# Reshaping a nanobody against ribonuclease VapC

The target was ribonuclease VapC from an Actinomycetes bacterium: MLESVLLDSSAVIAFYNSGDKHHKKIVADISQTSAKFLISTITLTESMVAAFKVSEKESERMLQELTRGFEPFIEVTSQIAMAAAKLRAKTGLATPDAIISASASATGAMLWTFDKALAKAHNGSRLIGS

The starting nanobody, numbered sequentially along its chain, was: QVQLVESGGGSVQAGGSLRLSCAASGYTDRIFFMAWFRQAPGKGDERVAVIFIGPGAPNYADSVKGRFTISQDNAKNTVYLQMNSLKPEDTALYYCASYAKRGGYSNIYNWGQGTQVTVSS

All structures and binding outcomes here came from computing models of the complex and scoring their interfaces, not from measurements.

## CDR loops along the target's helices

The first trial made the replacement F32→L in the nanobody's CDR1, where the phenylalanine rested against target residues F15, I30 and G69. Predicted affinity decreased. The variant had no reliable modelled position on the target, so its contacts were unknown. Leucine is also hydrophobic, but it may have covered this patch less well than a broad ring.

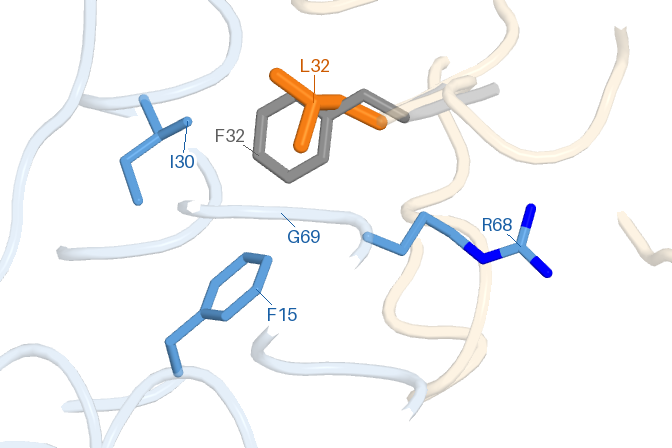
F32→L is shown with the old side chain in gray, the new one in orange, and target residues F15, I30, R68 and G69 in blue. Each close-up shows one of several predicted models, with close polar atoms joined by dashes; the text goes by what most predictions agree on, which may be fewer bonds.

Next came N59→R in CDR2, where the asparagine touched the target's A28. This was a poorer predicted binder than the starting design, and its placement was uncertain. A long, charged side chain was perhaps hard to accommodate so close to a helix.

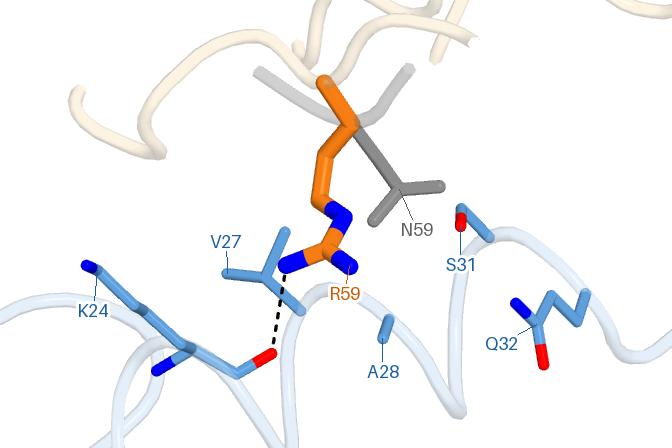
N59→R is shown with target residues K24, V27, A28, S31 and Q32.

The third trial combined D29→S/A57→I/Y109→D, one replacement in each CDR. The backbone of D29 hydrogen-bonded to target R68, A57 touched target V27, and Y109 had no consistent partner. The combination was inferior by the score. With no dependable model of the complex, the loss could not be assigned to any one replacement.

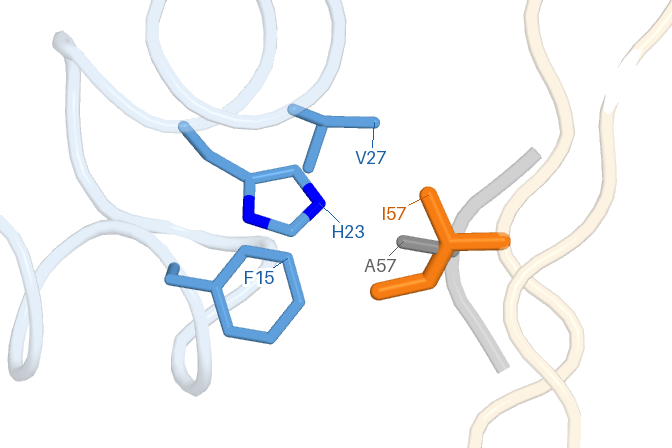
A57→I, one of the three replacements, appears with target residues F15, H23 and V27.

F52→R changed a CDR2 ring that lay against the target's F15, V27, I30 and S31. Predicted affinity decreased, and no clear binding arrangement emerged. That surface is largely nonpolar and probably offered little to compensate for stripping water from a charged group.

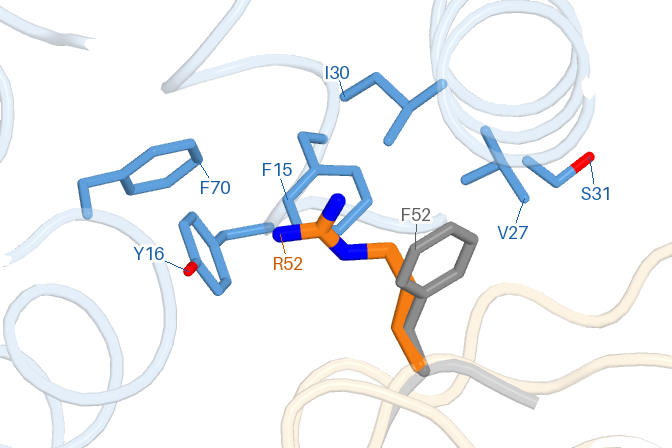
F52→R is overlaid on the earlier design's pose, with target residues including F15, V27, I30 and S31.

In CDR3, G104→F put a ring on a glycine that only grazed the target's E71 and P72. The result was a poorer predicted binder, so the starting sequence remained the working design. The variant could not be placed reliably, leaving no contacts to explain why.

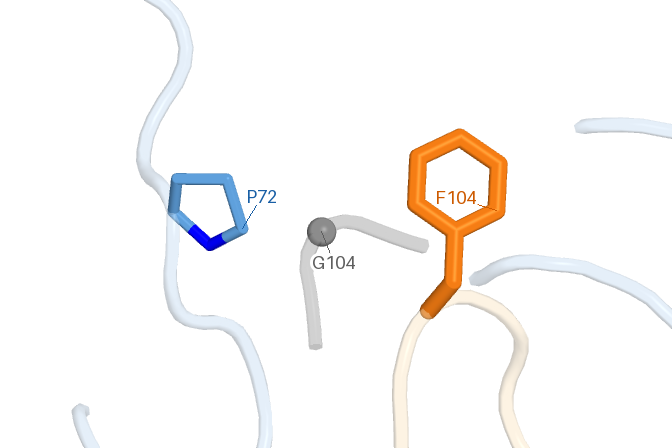
G104→F is overlaid on the earlier design's pose near target P72.

The sixth trial made A57→I alone, at the CDR2 alanine that touched target V27. Predicted affinity increased greatly, and this became the working design. Isoleucine kept V27 and also reached the target's F15 and Y16, suggesting that its larger hydrophobic side chain filled space alanine had left open. Elsewhere, the backbone of binder I53 gained a hydrogen bond to target R68, although binder F32 lost touch with F15. In hindsight, the third trial's loss probably involved one or both of the other replacements.

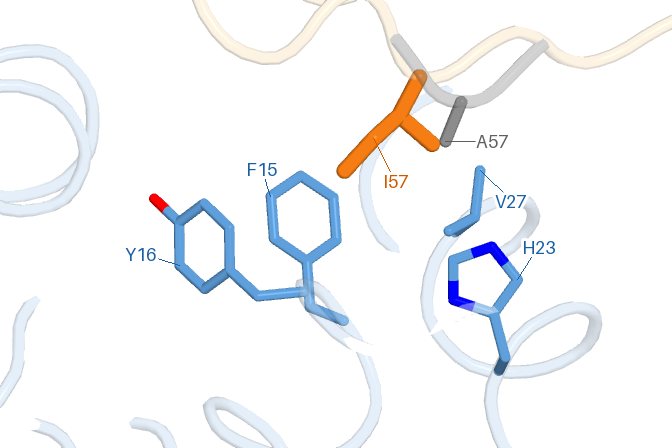
A57→I is shown with target residues F15, Y16, H23 and V27.

## CDR3 and CDR1 around the target's strand and loops

K101→N shortened a CDR3 lysine that hydrogen-bonded to the backbone of target G69 and E71. The variant was a better predicted binder and was carried forward. Asparagine lay against the target's K36 and hydrogen-bonded to the backbone of F37, both in a strand. A short, neutral amide plausibly suited that exposed backbone. Changes in CDR1 may have helped too: binder R30 formed a salt bridge with target E71, and binder F32 exchanged target I30 for F15 and F70.

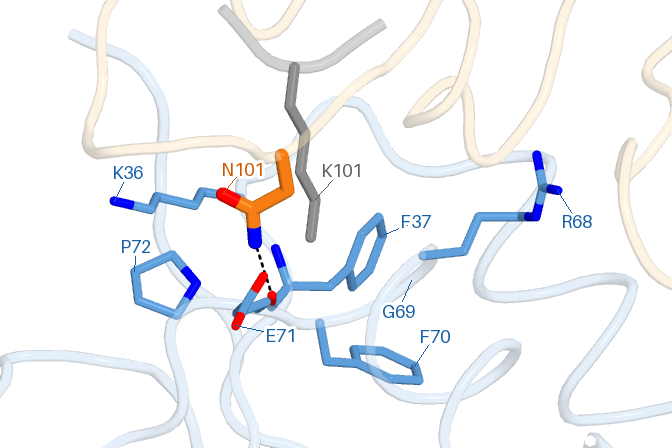
K101→N appears with target residues including K36, F37, G69 and E71.

F33→Y added a hydroxyl to a CDR1 ring that had no lasting contact with the target in the working design. By the score, it was inferior. Tyrosine found no stable partner either, and although a few contacts appeared elsewhere, including a hydrogen bond from binder N59 to target S31, they did not explain the decline.

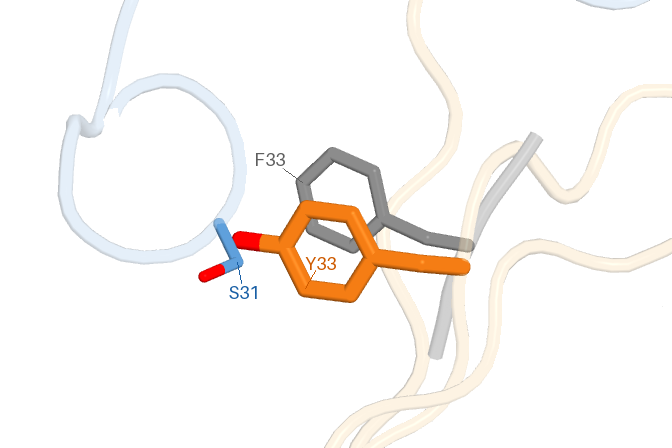
F33→Y is shown beside target S31.

The ninth trial took D29→S by itself, at a CDR1 aspartate that by then only brushed target R68. Predicted affinity decreased sharply. The serine's backbone hydrogen-bonded to R68, but binder Y99 stopped packing against target F37, and binder Y109 lost its hydrogen bond to the backbone of target A35. Aspartate's negative charge may have complemented R68 even without close contact, a role that a neutral residue could not fill.

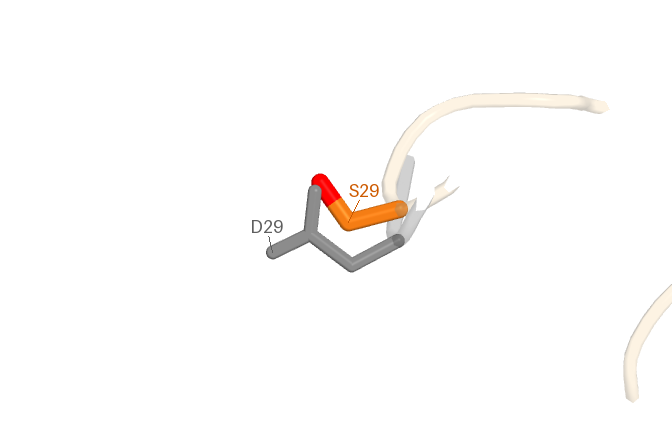
D29→S is shown with no target residue near enough to be drawn.

G104→Y/Y105→V/N107→E rewrote part of CDR3. Of the old residues, only Y105 consistently engaged the target, leaning on its L2 and hydrogen-bonding to that residue's backbone. The variant was superior by the score, and all three replacements entered the working design. None of the new residues held a steady contact with the target, so direct interactions did not account for the gain. An effect on loop shape or charge was possible, but no single replacement could be credited.

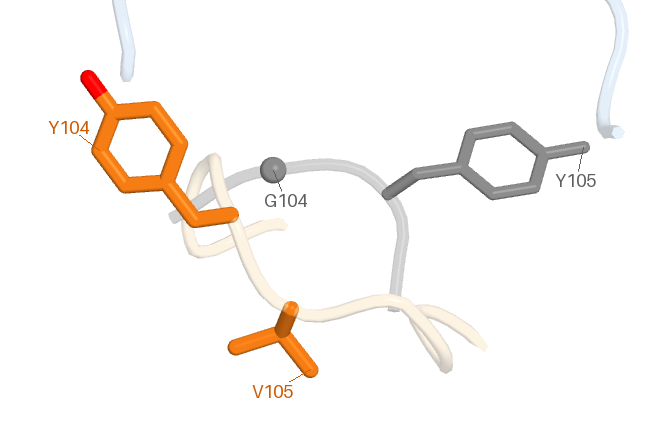
G104→Y/Y105→V is shown with the old binder overlaid on the new pose and no target residue within drawing range.

## The helical surface around target F15 and R68

F52→A removed the CDR2 ring that now sat against target F15 and I30. This made a much poorer predicted binder, with no trustworthy placement on the target. Alanine's methyl group probably left the nonpolar patch uncovered. Together with the arginine result, this suggested that the site needed both bulk and hydrophobic character.

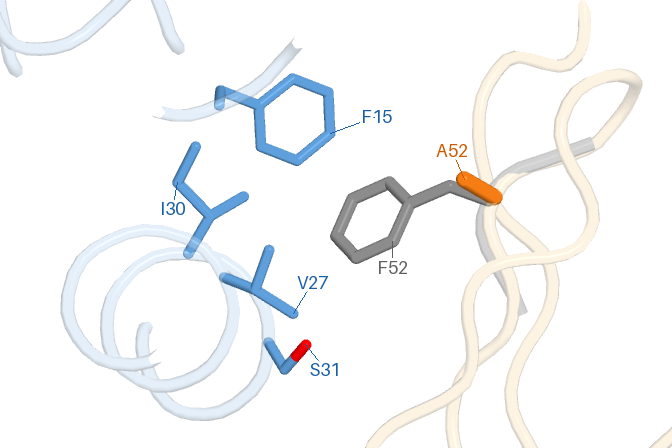
F52→A is overlaid on the earlier design's pose, with target F15, V27, I30 and S31.

F52→Y added just a hydroxyl to the same ring, beside target F15 and I30. Predicted affinity decreased steeply. Tyrosine kept both contacts, reached target V27, and hydrogen-bonded to the backbone of V27 and S31. Meanwhile, the binder's framework residue R47 lost its hydrogen bonds to target S34 and to the backbone of S31 and Q32, gaining a different one to S31. The hydroxyl may have disturbed a polar network worth more than the bonds it added.

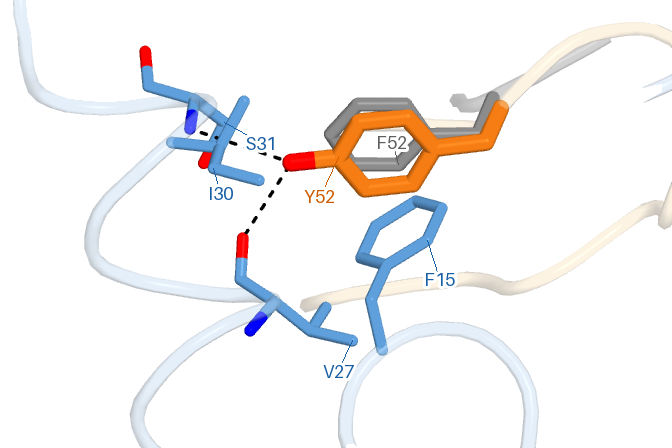
F52→Y appears with target residues F15, V27, I30 and S31.

The thirteenth trial repeated D29→S in the updated working design, where the aspartate still made only glancing contact with target R68. It was far inferior by the score. The backbone hydrogen bond to R68 formed again, while binder Y99 and N101 lost their packing against target F37 and K36, respectively. In both backgrounds, then, this CDR1 replacement came with lost CDR3 contacts, hinting that it altered how the whole nanobody sat.

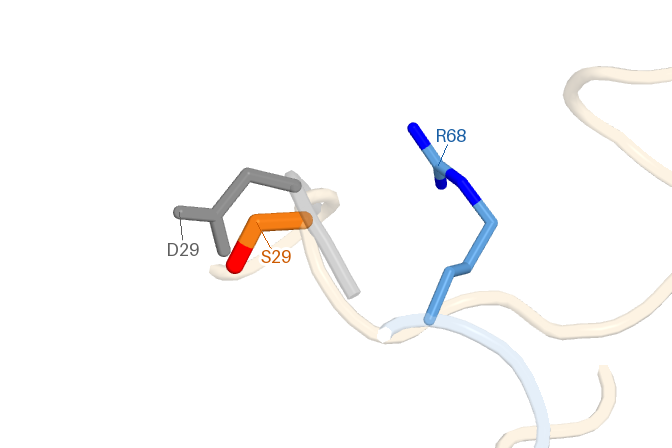
D29→S is shown beside target R68.

## The target's strand and neighbouring helices

Y99→L replaced a CDR3 tyrosine that both pressed against target F37 and hydrogen-bonded to its backbone. A large decrease in predicted affinity followed. Leucine made no persistent contact, the nanobody shifted, and binder R47 lost hydrogen bonds to target Q32 and S34. Leucine's side chain cannot donate a hydrogen bond, so the replacement probably removed an anchor to the target's backbone.

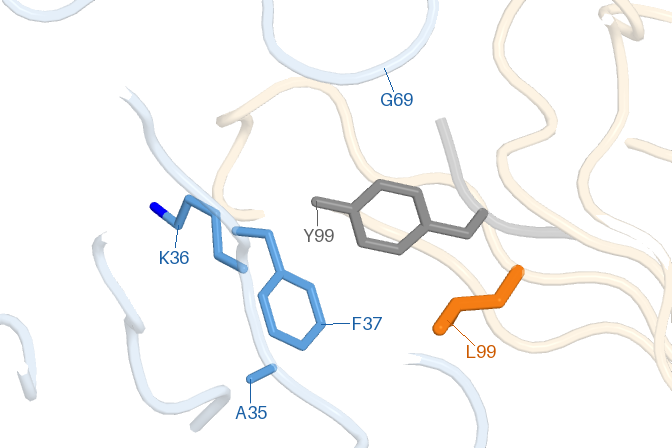
Y99→L is shown with target residues A35, K36, F37 and G69.

N59→M changed the CDR2 asparagine, which now rested on target S31. The variant was a far poorer predicted binder. Methionine settled against target V27 and A28 instead, while binder R47 lost hydrogen bonds to target Q32 and S34, and binder Y99 lost its bond to target F37. As with arginine here, a longer side chain may have prevented the neighbouring parts of the interface from seating well.

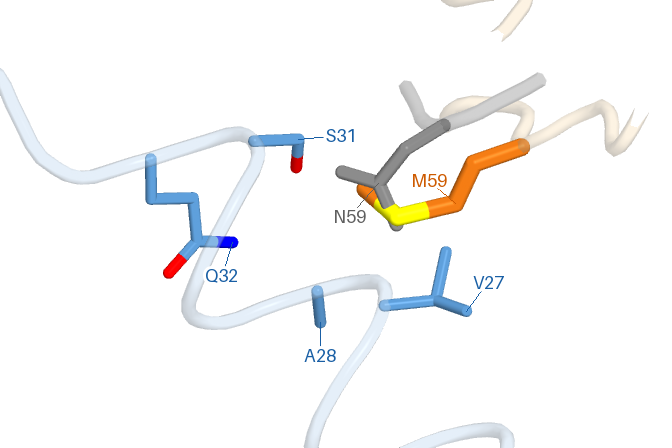
N59→M appears with target residues V27, A28, S31 and Q32.

The sixteenth trial combined R30→N/F32→L/I108→L. In CDR1, R30 had a salt bridge with target E71, and F32 touched target F15, G69 and F70. In CDR3, I108 lay against target L2 and K36. Predicted affinity decreased markedly. N30 had no regular partner, L32 merely skimmed target I30, F37 and G69, and L108 kept only L2. Every site gave something up, so the cost could have been shared, though F32→L had also been unfavorable alone in the starting design.

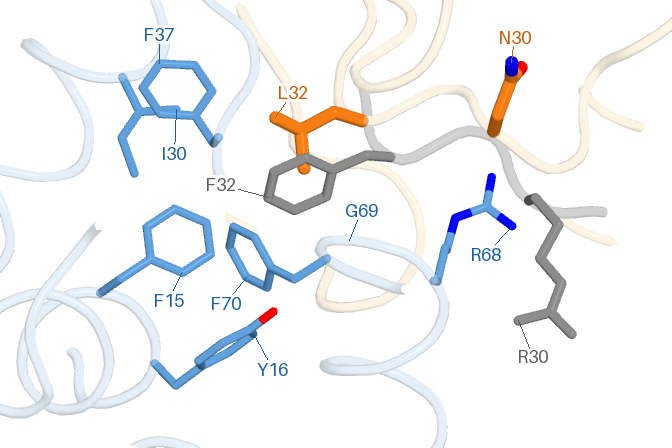
R30→N/F32→L is shown with target residues including F15, I30, F37, G69 and F70.

D29→Y put an aromatic ring in place of the aspartate at the fringe of target R68. By the score this was greatly inferior, and the model gave no reliable arrangement for the complex. Small serine and bulky tyrosine had both fared poorly, which pointed more toward the loss of aspartate's charge, or its influence on the loop, than toward size.

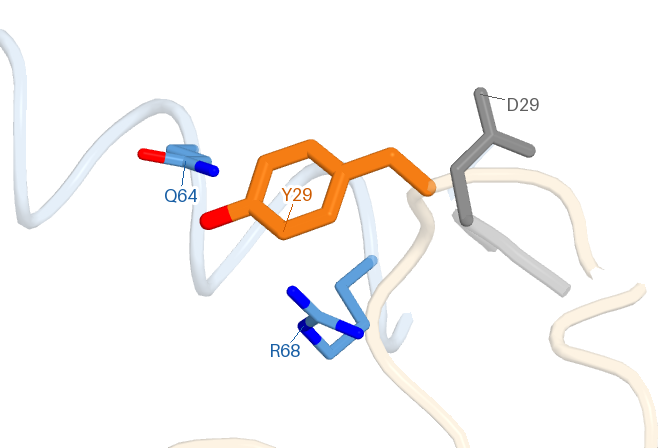
D29→Y is overlaid on the earlier design's pose near target Q64 and R68.

Y99→R exchanged the tyrosine that packed against and hydrogen-bonded to target F37 for a flexible, charged side chain. Predicted affinity was essentially unchanged, and the working design kept tyrosine. Arginine hydrogen-bonded to the backbone of target T33 and A35 as the nanobody shifted. Binder R30 lost its salt bridge with target E71, while the backbone of binder T28 gained a bond to target R68. Unlike leucine, arginine could still donate hydrogen bonds to this stretch of backbone, which may be why it was tolerated.

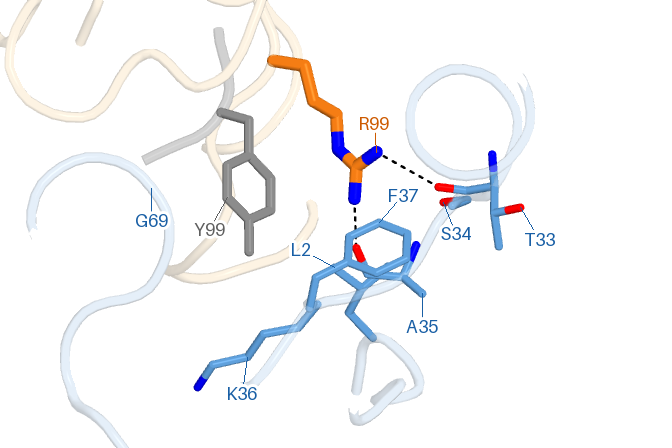
Y99→R appears with target residues including T33, A35, K36 and F37.

## The interface as a whole

The best design carried A57→I/K101→N/G104→Y/Y105→V/N107→E. It was a far better predicted binder than the start, with a confidently modelled interface.

Its sequence was: QVQLVESGGGSVQAGGSLRLSCAASGYTDRIFFMAWFRQAPGKGDERVAVIFIGPGIPNYADSVKGRFTISQDNAKNTVYLQMNSLKPEDTALYYCASYANRGYVSEIYNWGQGTQVTVSS

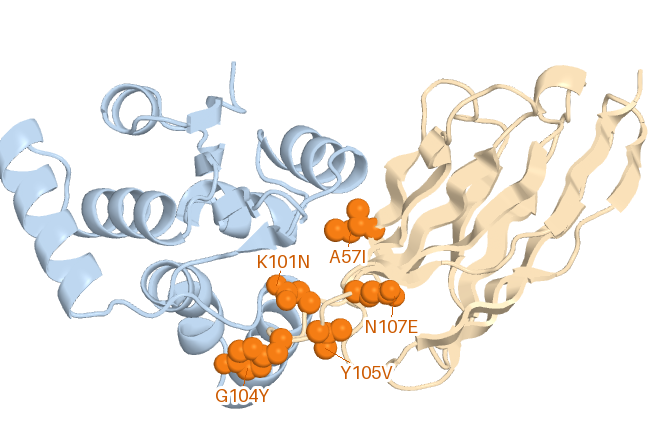
The final complex shows the target in pale blue, the binder in pale orange, and the side chains that differ from the start as orange spheres.

The predictions favored hydrophobic cover for the target's helical patch around F15, V27, I30 and F70. On the binder, that meant phenylalanine at 32 and 52 and isoleucine at 57, the replacement that brought the largest predicted gain.

Around that patch, they favored polar groups able to reach the target's backbone from S31 to F37. Binder R47 and Y109 supplied such bonds, as did a long donor at 99, either tyrosine or arginine. Asparagine was preferred to lysine at binder position 101, beside target K36, while binder I108 covered target L2 and K36. In CDR1, the best model paired R30 with target E71, bonded the backbone of I31 to target R68, and kept the acidic D29 nearby. The replacements at 104, 105 and 107 were supported only as a set.

The predictions argued against shrinking the binder's ring at 32, putting alanine, arginine or tyrosine at 52, lengthening the asparagine at 59, or losing the hydrogen bond donor at 99. They also disfavored treating binder D29 and F33 as free to change simply because they made so little contact with the target.